Side-chain replacements in a minibinder against neurotensin receptor R8

The target was a protein listed as neurotensin receptor R8 from Escherichia coli, possibly a single domain of it.

Target sequence: MTNITDRHTLRRMSWSELTTAAQDAELKRDYERARMVWSFALHVATTTINKNLAIAHIRRCDTLLHKSKAVPGNNPCGSGQRV

Starting binder: SDKENEYFLKELEKVAKKYKGKVGKDAQEFAKAIKSKKASLAEIKKLKNKALKALKEAEENPGIVEDLSSSDFEDMTDLVKNLAFGYKRKKLAA

The two are predicted to dock like this:
Amino acid sequence: MTNITDRHTLRRMSWSELTTAAQDAELKRDYERARMVWSFALHVATTTINKNLAIAHIRRCDTLLHKSKAVPGNNPCGSGQRV
Amino acid sequence: SDKENEYFLKELEKVAKKYKGKVGKDAQEFAKAIKSKKASLAEIKKLKNKALKALKEAEENPGIVEDLSSSDFEDMTDLVKNLAFGYKRKKLAA
């Protein structure tokens, strides 16, 4: 649990507020928090592009959380090359 | 991966081409700087803010500046922000 995980606060935030908070968490390398905030952003996204933005960031956070153990997601991604 | 960045860059260019005024021109200038990979973080921030300002002015003045749809405003705003963030992240990680 992160010390600033407050689901009630996140539910009241706009797309702009959520994406700003998620990006700040990514810059601080708090990928657990970043992933959670991007998940709330995905829920409020209204366009396909914004949904894809949130999904891409969630995938990146998941990769970074599991980088040393190399446990990729269930979709091996036909276009991706990763080490 | 770089393929996701290419997708979002292509989507920004596609939407920007729909608009012939400042909204389109400033977004395309920003996209070119991102694609070059040689712009400084200060230059990217300047071009980001210029593109976002044009978008906000068009959104606040419908029919006067450009006829910017609500979905295109959201898409372009978020694409510009996301591409600038990704550029900053890569520069800081290098």

The site was mostly helical, with nonpolar L27, I49, L53 and A56 among polar side chains and the opposite charges of E26 and R60. The binder, 94 residues long, met it chiefly through helix 4, while helix 1 lay against target N52, L53 and A56. All structures and outcomes here were computed from models of the interface, and none was measured. Each mutant was made from and compared with the best sequence so far, called the working design.

Mutant 1. F85L loosened the predicted grip on the target. On binder helix 4, F85 had rested against target Q23, E26, L27 and H57. The leucine mutant could not be placed reliably, so its contacts were unknown, but a smaller side chain may have covered that patch less well.

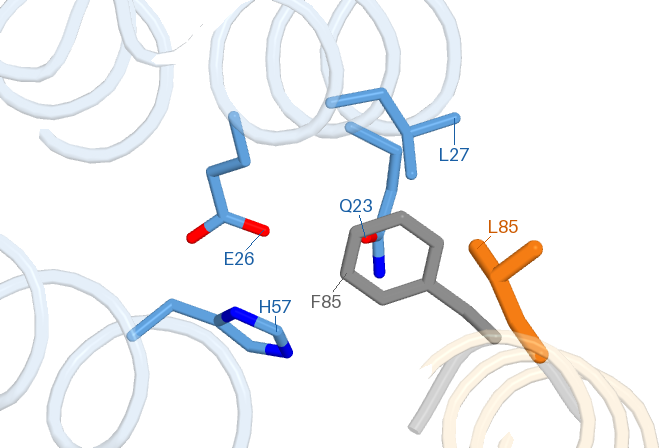
F85L beside target Q23, E26, L27 and H57, with the old side chain in gray, the new one in orange and target residues in blue. Here and below, any dashes link polar atoms that lie close in one sampled model; some don't hold up in repeat predictions, and the text doesn't count them.

Mutant 2. D75Q made predicted binding much weaker. D75, on helix 4, had hydrogen-bonded to target loop residue T47 and leaned on I49. No dependable complex emerged with glutamine, which is neutral and possibly too long for that spacing.

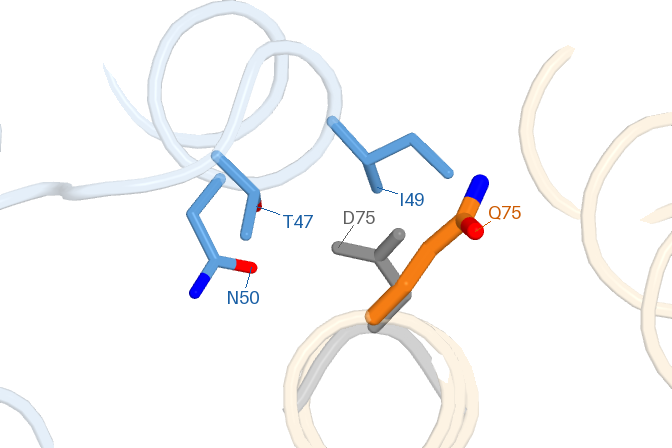
D75Q laid onto the earlier design's pose, with target T47, I49 and N50.

Mutant 3. D75S underperformed the working design in the prediction, and its placement was uncertain. Serine can hydrogen-bond but may have been too short to reach target T47 and I49. With both a longer and a shorter neutral residue faring worse, aspartate's length, charge or both appeared to matter.

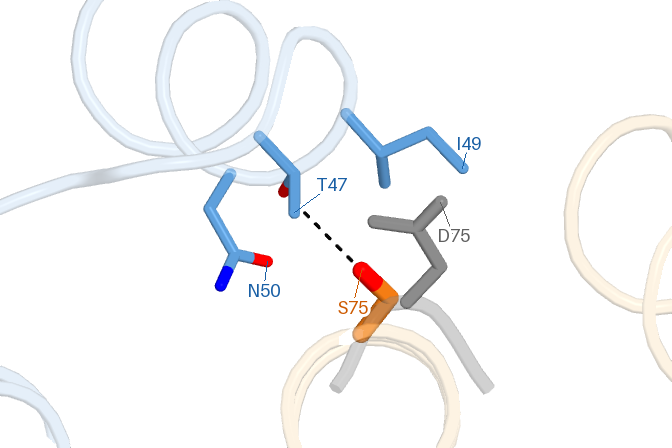
D75S near target T47, I49 and N50.

Mutant 4. The main result of E74D with F85W was a weaker modelled interaction. On helix 4, E74 had hydrogen-bonded to target T46, and F85 had covered the patch around target L27. A shorter acid or a bulkier ring could have been responsible, but the model was too uncertain to show either one's contacts.

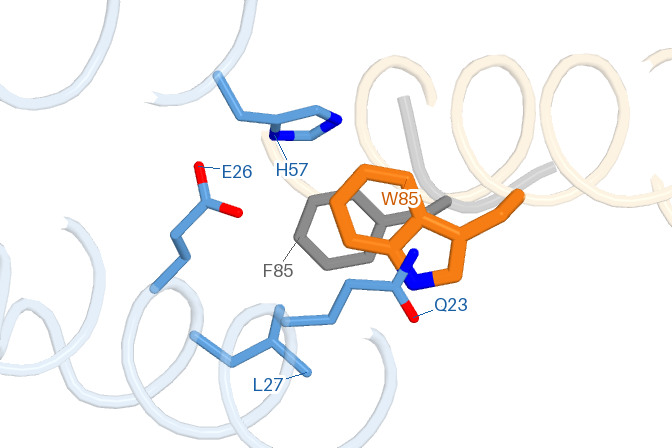
F85W with target Q23, E26, L27 and H57.

Mutant 5. With G86E, the predicted grip tightened greatly. The helix 4 glycine had made no consistent contact, whereas glutamate formed a salt bridge with target R60. That gain apparently outweighed the like charge of nearby target E26, and replacing glycine may also have steadied the helix. G86E was carried forward.

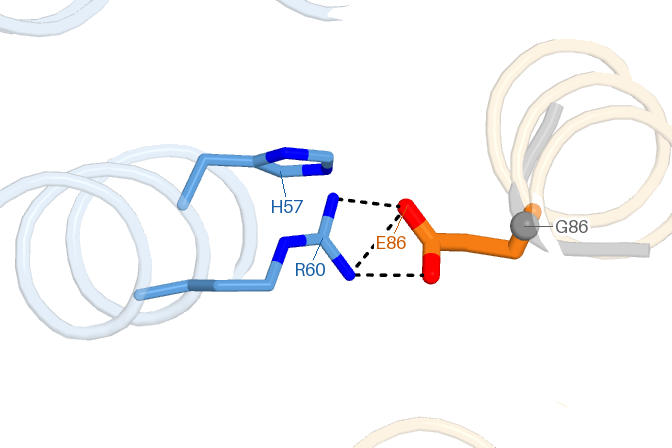
G86E with target H57 and R60.

Mutant 6. E86Q made computed binding much weaker. Glutamine hydrogen-bonded to target H57 in place of the R60 salt bridge, and binder E11 lost contact with target I49. Since glutamine is similar in size and also suits a helix, the benefit of E86 probably came mostly from its charge.

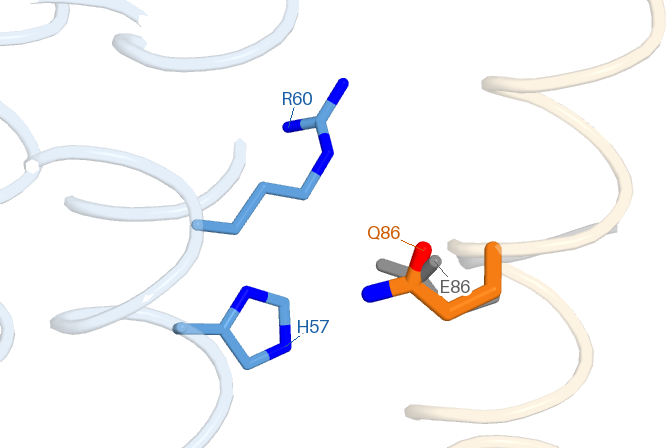
E86Q beside target H57 and R60.

Mutant 7. L79V fell far below the working design in predicted binding. L79 on helix 4 had sat against target I49, which the shorter valine only grazed. Two helix 1 contacts of the working design also disappeared: E4's salt bridge to target R59 and F8's packing against A56. Leucine's reach seemed to help seat both helices.

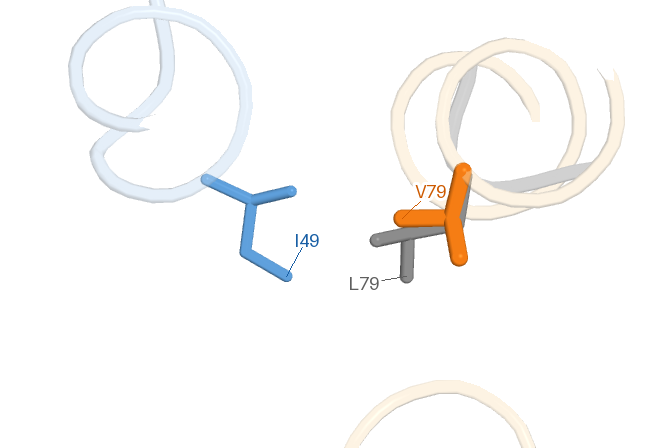
L79V next to target I49.

Mutant 8. The point to note about E4D was that it strengthened the predicted interaction. This helix 1 residue stayed against target A56 but no longer showed the salt bridge to R59, so the contacts did not explain the gain. E4D joined the working design.

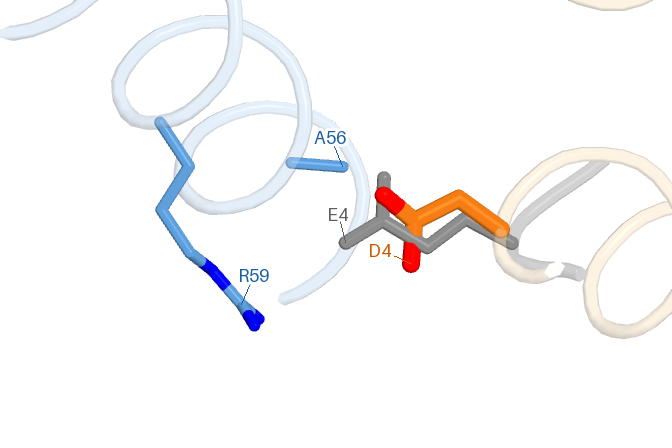
E4D with target A56 and R59.

Mutant 9. R89E sharply loosened the modelled grip. R89 on helix 4 had lain against target R60 despite their shared charge. Glutamate formed salt bridges with target R29 and R60, but binder E86 lost its own bridge to R60. The two acids may have competed for one partner.

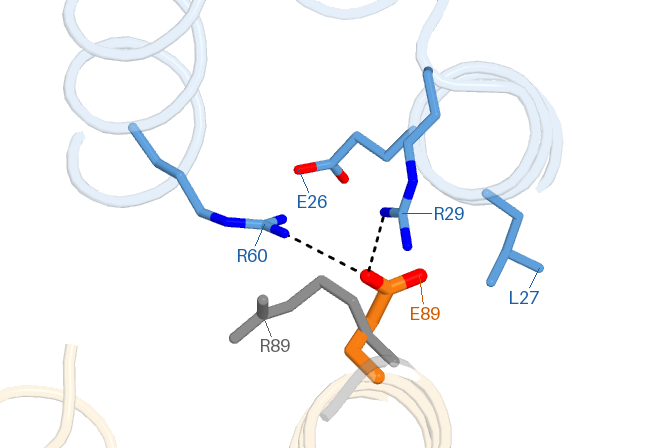
R89E among target E26, L27, R29 and R60.

Mutant 10. E74Q with R89P made expected binding much weaker. Q74 kept the hydrogen bond to target T46, while P89 gave up R60 and found no stable partner. Proline disrupts helices and was the likelier cause, though neither replacement was tested alone.

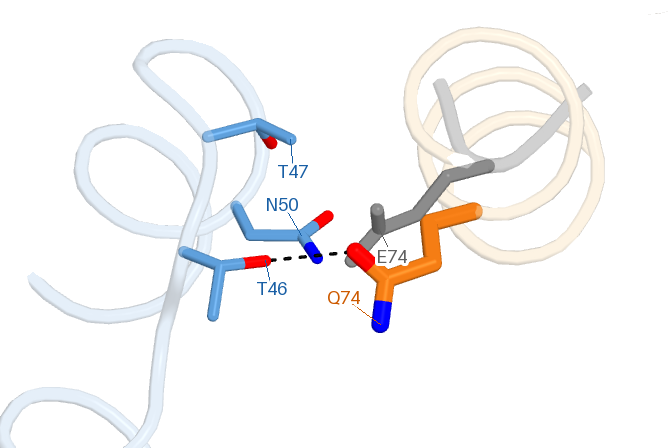
E74Q near target T46, T47 and N50.

Mutant 11. V15R outperformed the working design in the prediction. Valine on helix 1 had made no lasting contact, but arginine reached target I49, presumably using the hydrocarbon stretch of its long side chain. V15R was kept.

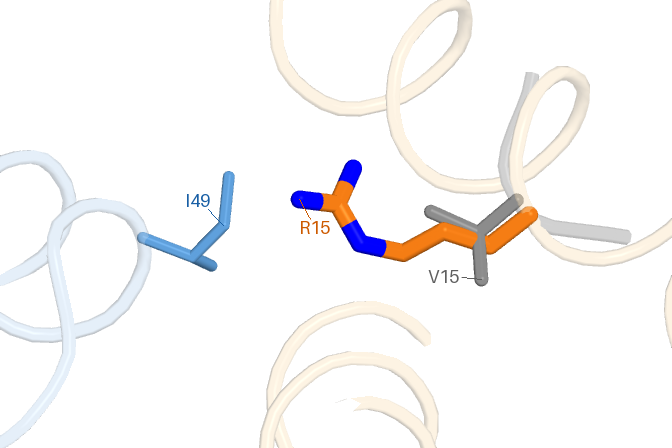
V15R beside target I49.

Mutant 12. The finding for F85V was a greatly weakened computed interaction. Valine retained target Q23 but lost E26, L27 and H57, as might follow from its small size. Binder D78 also stopped packing against target N50, and a salt bridge from binder D4 to R59, seen only inconsistently in the working design, was absent.

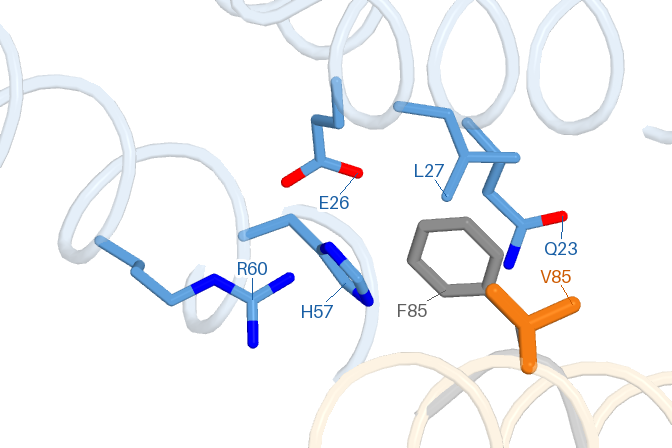
F85V with target Q23, E26, L27, H57 and R60.

Mutant 13. F85T loosened the predicted grip by a large margin. Threonine likewise touched only target Q23, and binder D78 again lost its packing against N50. Polar and nonpolar residues of similar shape had fared alike, which pointed to loss of the ring's broad surface.

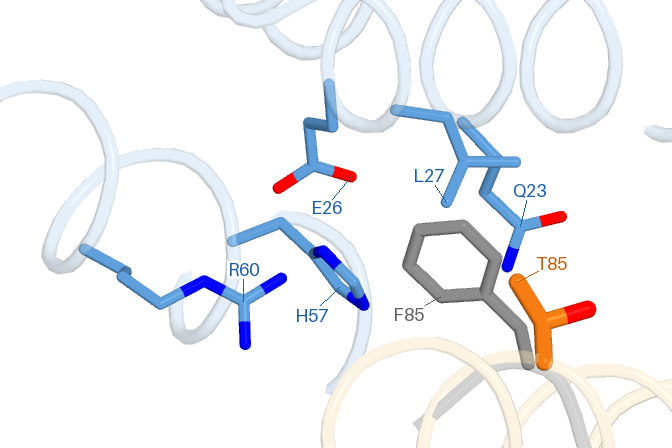
F85T with target Q23, E26, L27, H57 and R60.

Mutant 14. F8L with N82I made modelled binding far weaker. F8 on helix 1 had covered target N52, L53 and A56, while N82 on helix 4 had touched L53 and hydrogen-bonded to H57. The pair removed both a ring and a polar amide, but no trustworthy arrangement was obtained, and their effects could not be separated.

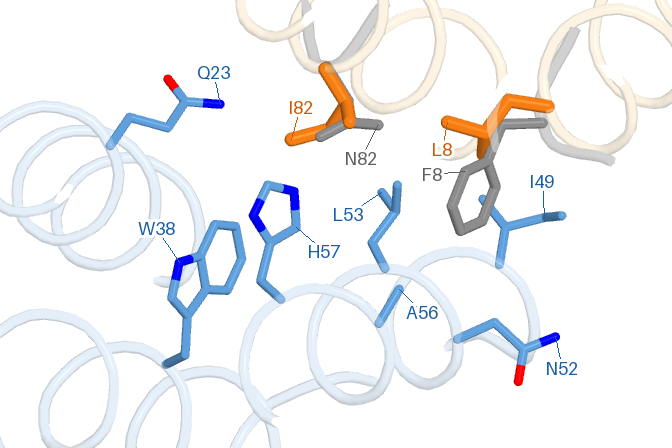
F8L and N82I laid onto the earlier design's pose, with target residues including N52, L53, A56 and H57.

Mutant 15. Y7E with R15L trailed the working design by far in predicted binding. Y7 on helix 1 had rested on target I49 and N52 and hydrogen-bonded to the latter. Glutamate instead paired with target R59, which no longer bridged to binder D4, and L15 scarcely reached I49. Both replacements reduced coverage of I49, so either could have contributed.

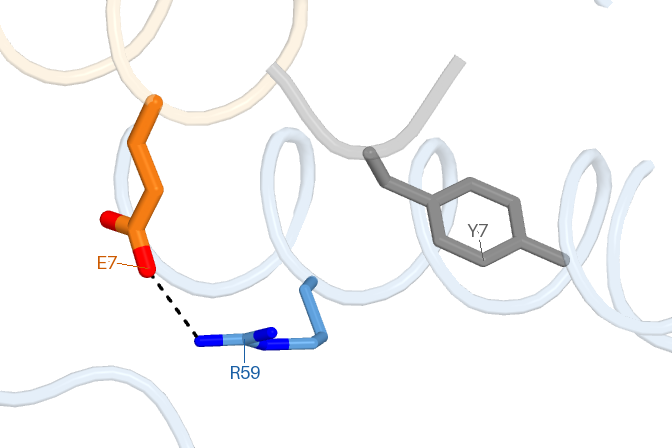
Y7E and target R59, with the old binder laid onto the new pose.

Mutant 16. The observation for R89Y was that it left the predicted interaction about the same. Tyrosine removed the like-charge pairing with target R60, lay against E26, L27 and R60, and hydrogen-bonded to Y31. Why these added contacts brought no gain was unclear, and R89 stayed.

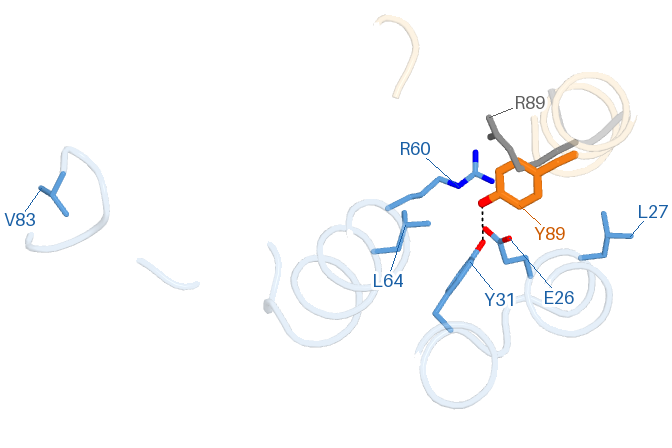
R89Y among target E26, L27, Y31, R60 and L64.

Mutant 17. E11Q with R89W tightened the computed grip. Q11 on helix 1 touched target I49, as glutamate had. W89 kept contact with target R60 without the charge repulsion, spread over E26, L27 and L64, and hydrogen-bonded to Y31. Binder K88 and A93 gained contact with L27, and the A93 backbone hydrogen-bonded to target R29, although binder D75 lost its bond to T47. The larger ring offered a plausible explanation, but its effect was not isolated. Both replacements were kept.

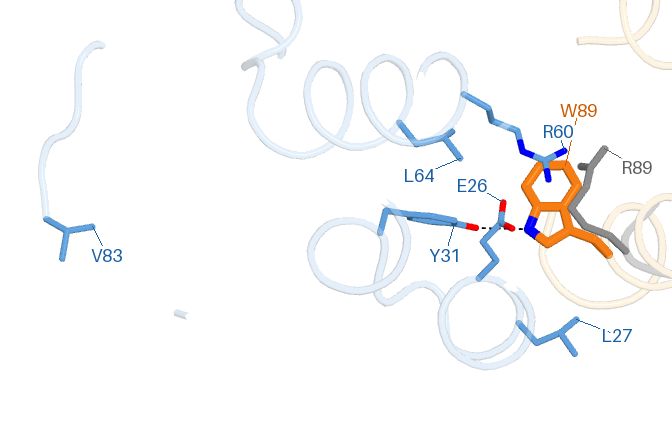
R89W among target E26, L27, Y31, R60 and L64.

Mutant 18. D78L with K81Q made predicted binding weaker. On helix 4, leucine still lay against target W15 and N50 but lacked aspartate's hydrogen bonds to them. K81 had only brushed target S16 and Q23, and glutamine made no regular contact. Binder Y7 gained packing against target N52, while binder R15 left I49. The lost hydrogen bonds seemed the likeliest cause, though K81Q could not be excluded.

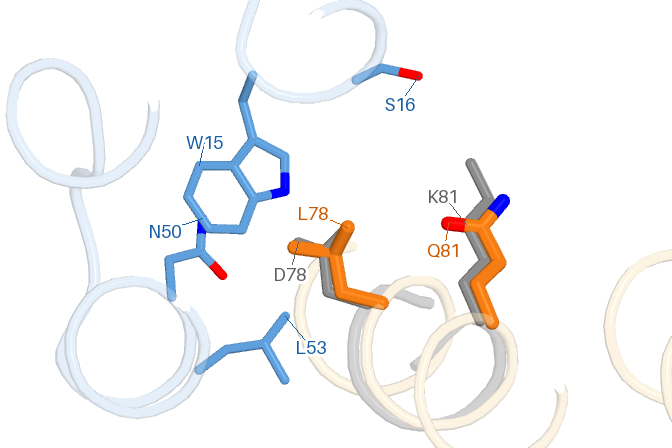
D78L and K81Q with target W15, S16, N50 and L53.

The best design overall was mutant 17, which carried E4D, E11Q, V15R, G86E and R89W. Its predicted binding was far better than that of the start, and its interface was modelled with confidence.

Final binder: SDKDNEYFLKQLEKRAKKYKGKVGKDAQEFAKAIKSKKASLAEIKKLKNKALKALKEAEENPGIVEDLSSSDFEDMTDLVKNLAFEYKWKKLAA

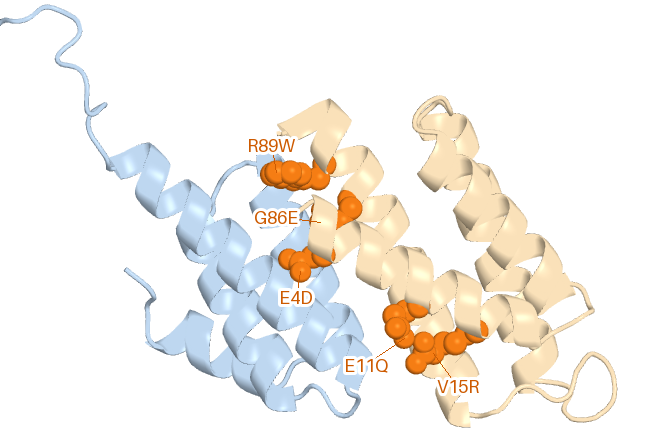
The whole final complex, with the target in pale blue, the binder in pale orange and side chains that differ from the start as orange spheres.

For this target, the predictions favored a binder whose helix 4 carried most of the interface. They preferred phenylalanine at 85 over target Q23, E26, L27 and H57, glutamate at 86 to pair with R60, and leucine at 79 and aspartate at 75 against I49. Paired replacements gave less direct support for hydrogen-bonding side chains at 78, facing target W15 and N50, and at 82, facing H57. The same caution applied to tryptophan at 89, near target L27, Y31 and L64, which came with glutamine at 11.

On helix 1, the predictions favored aspartate at 4 and an arginine at 15 long enough to reach target I49, with aromatic Y7 and F8 retained around target N52. They disfavored smaller side chains at 79 or 85, neutral ones at 75 or 86, a second acid at 89 competing for target R60, and probably proline within helix 4. Added contacts alone did not ensure better predicted binding, particularly when a new salt bridge displaced an existing one.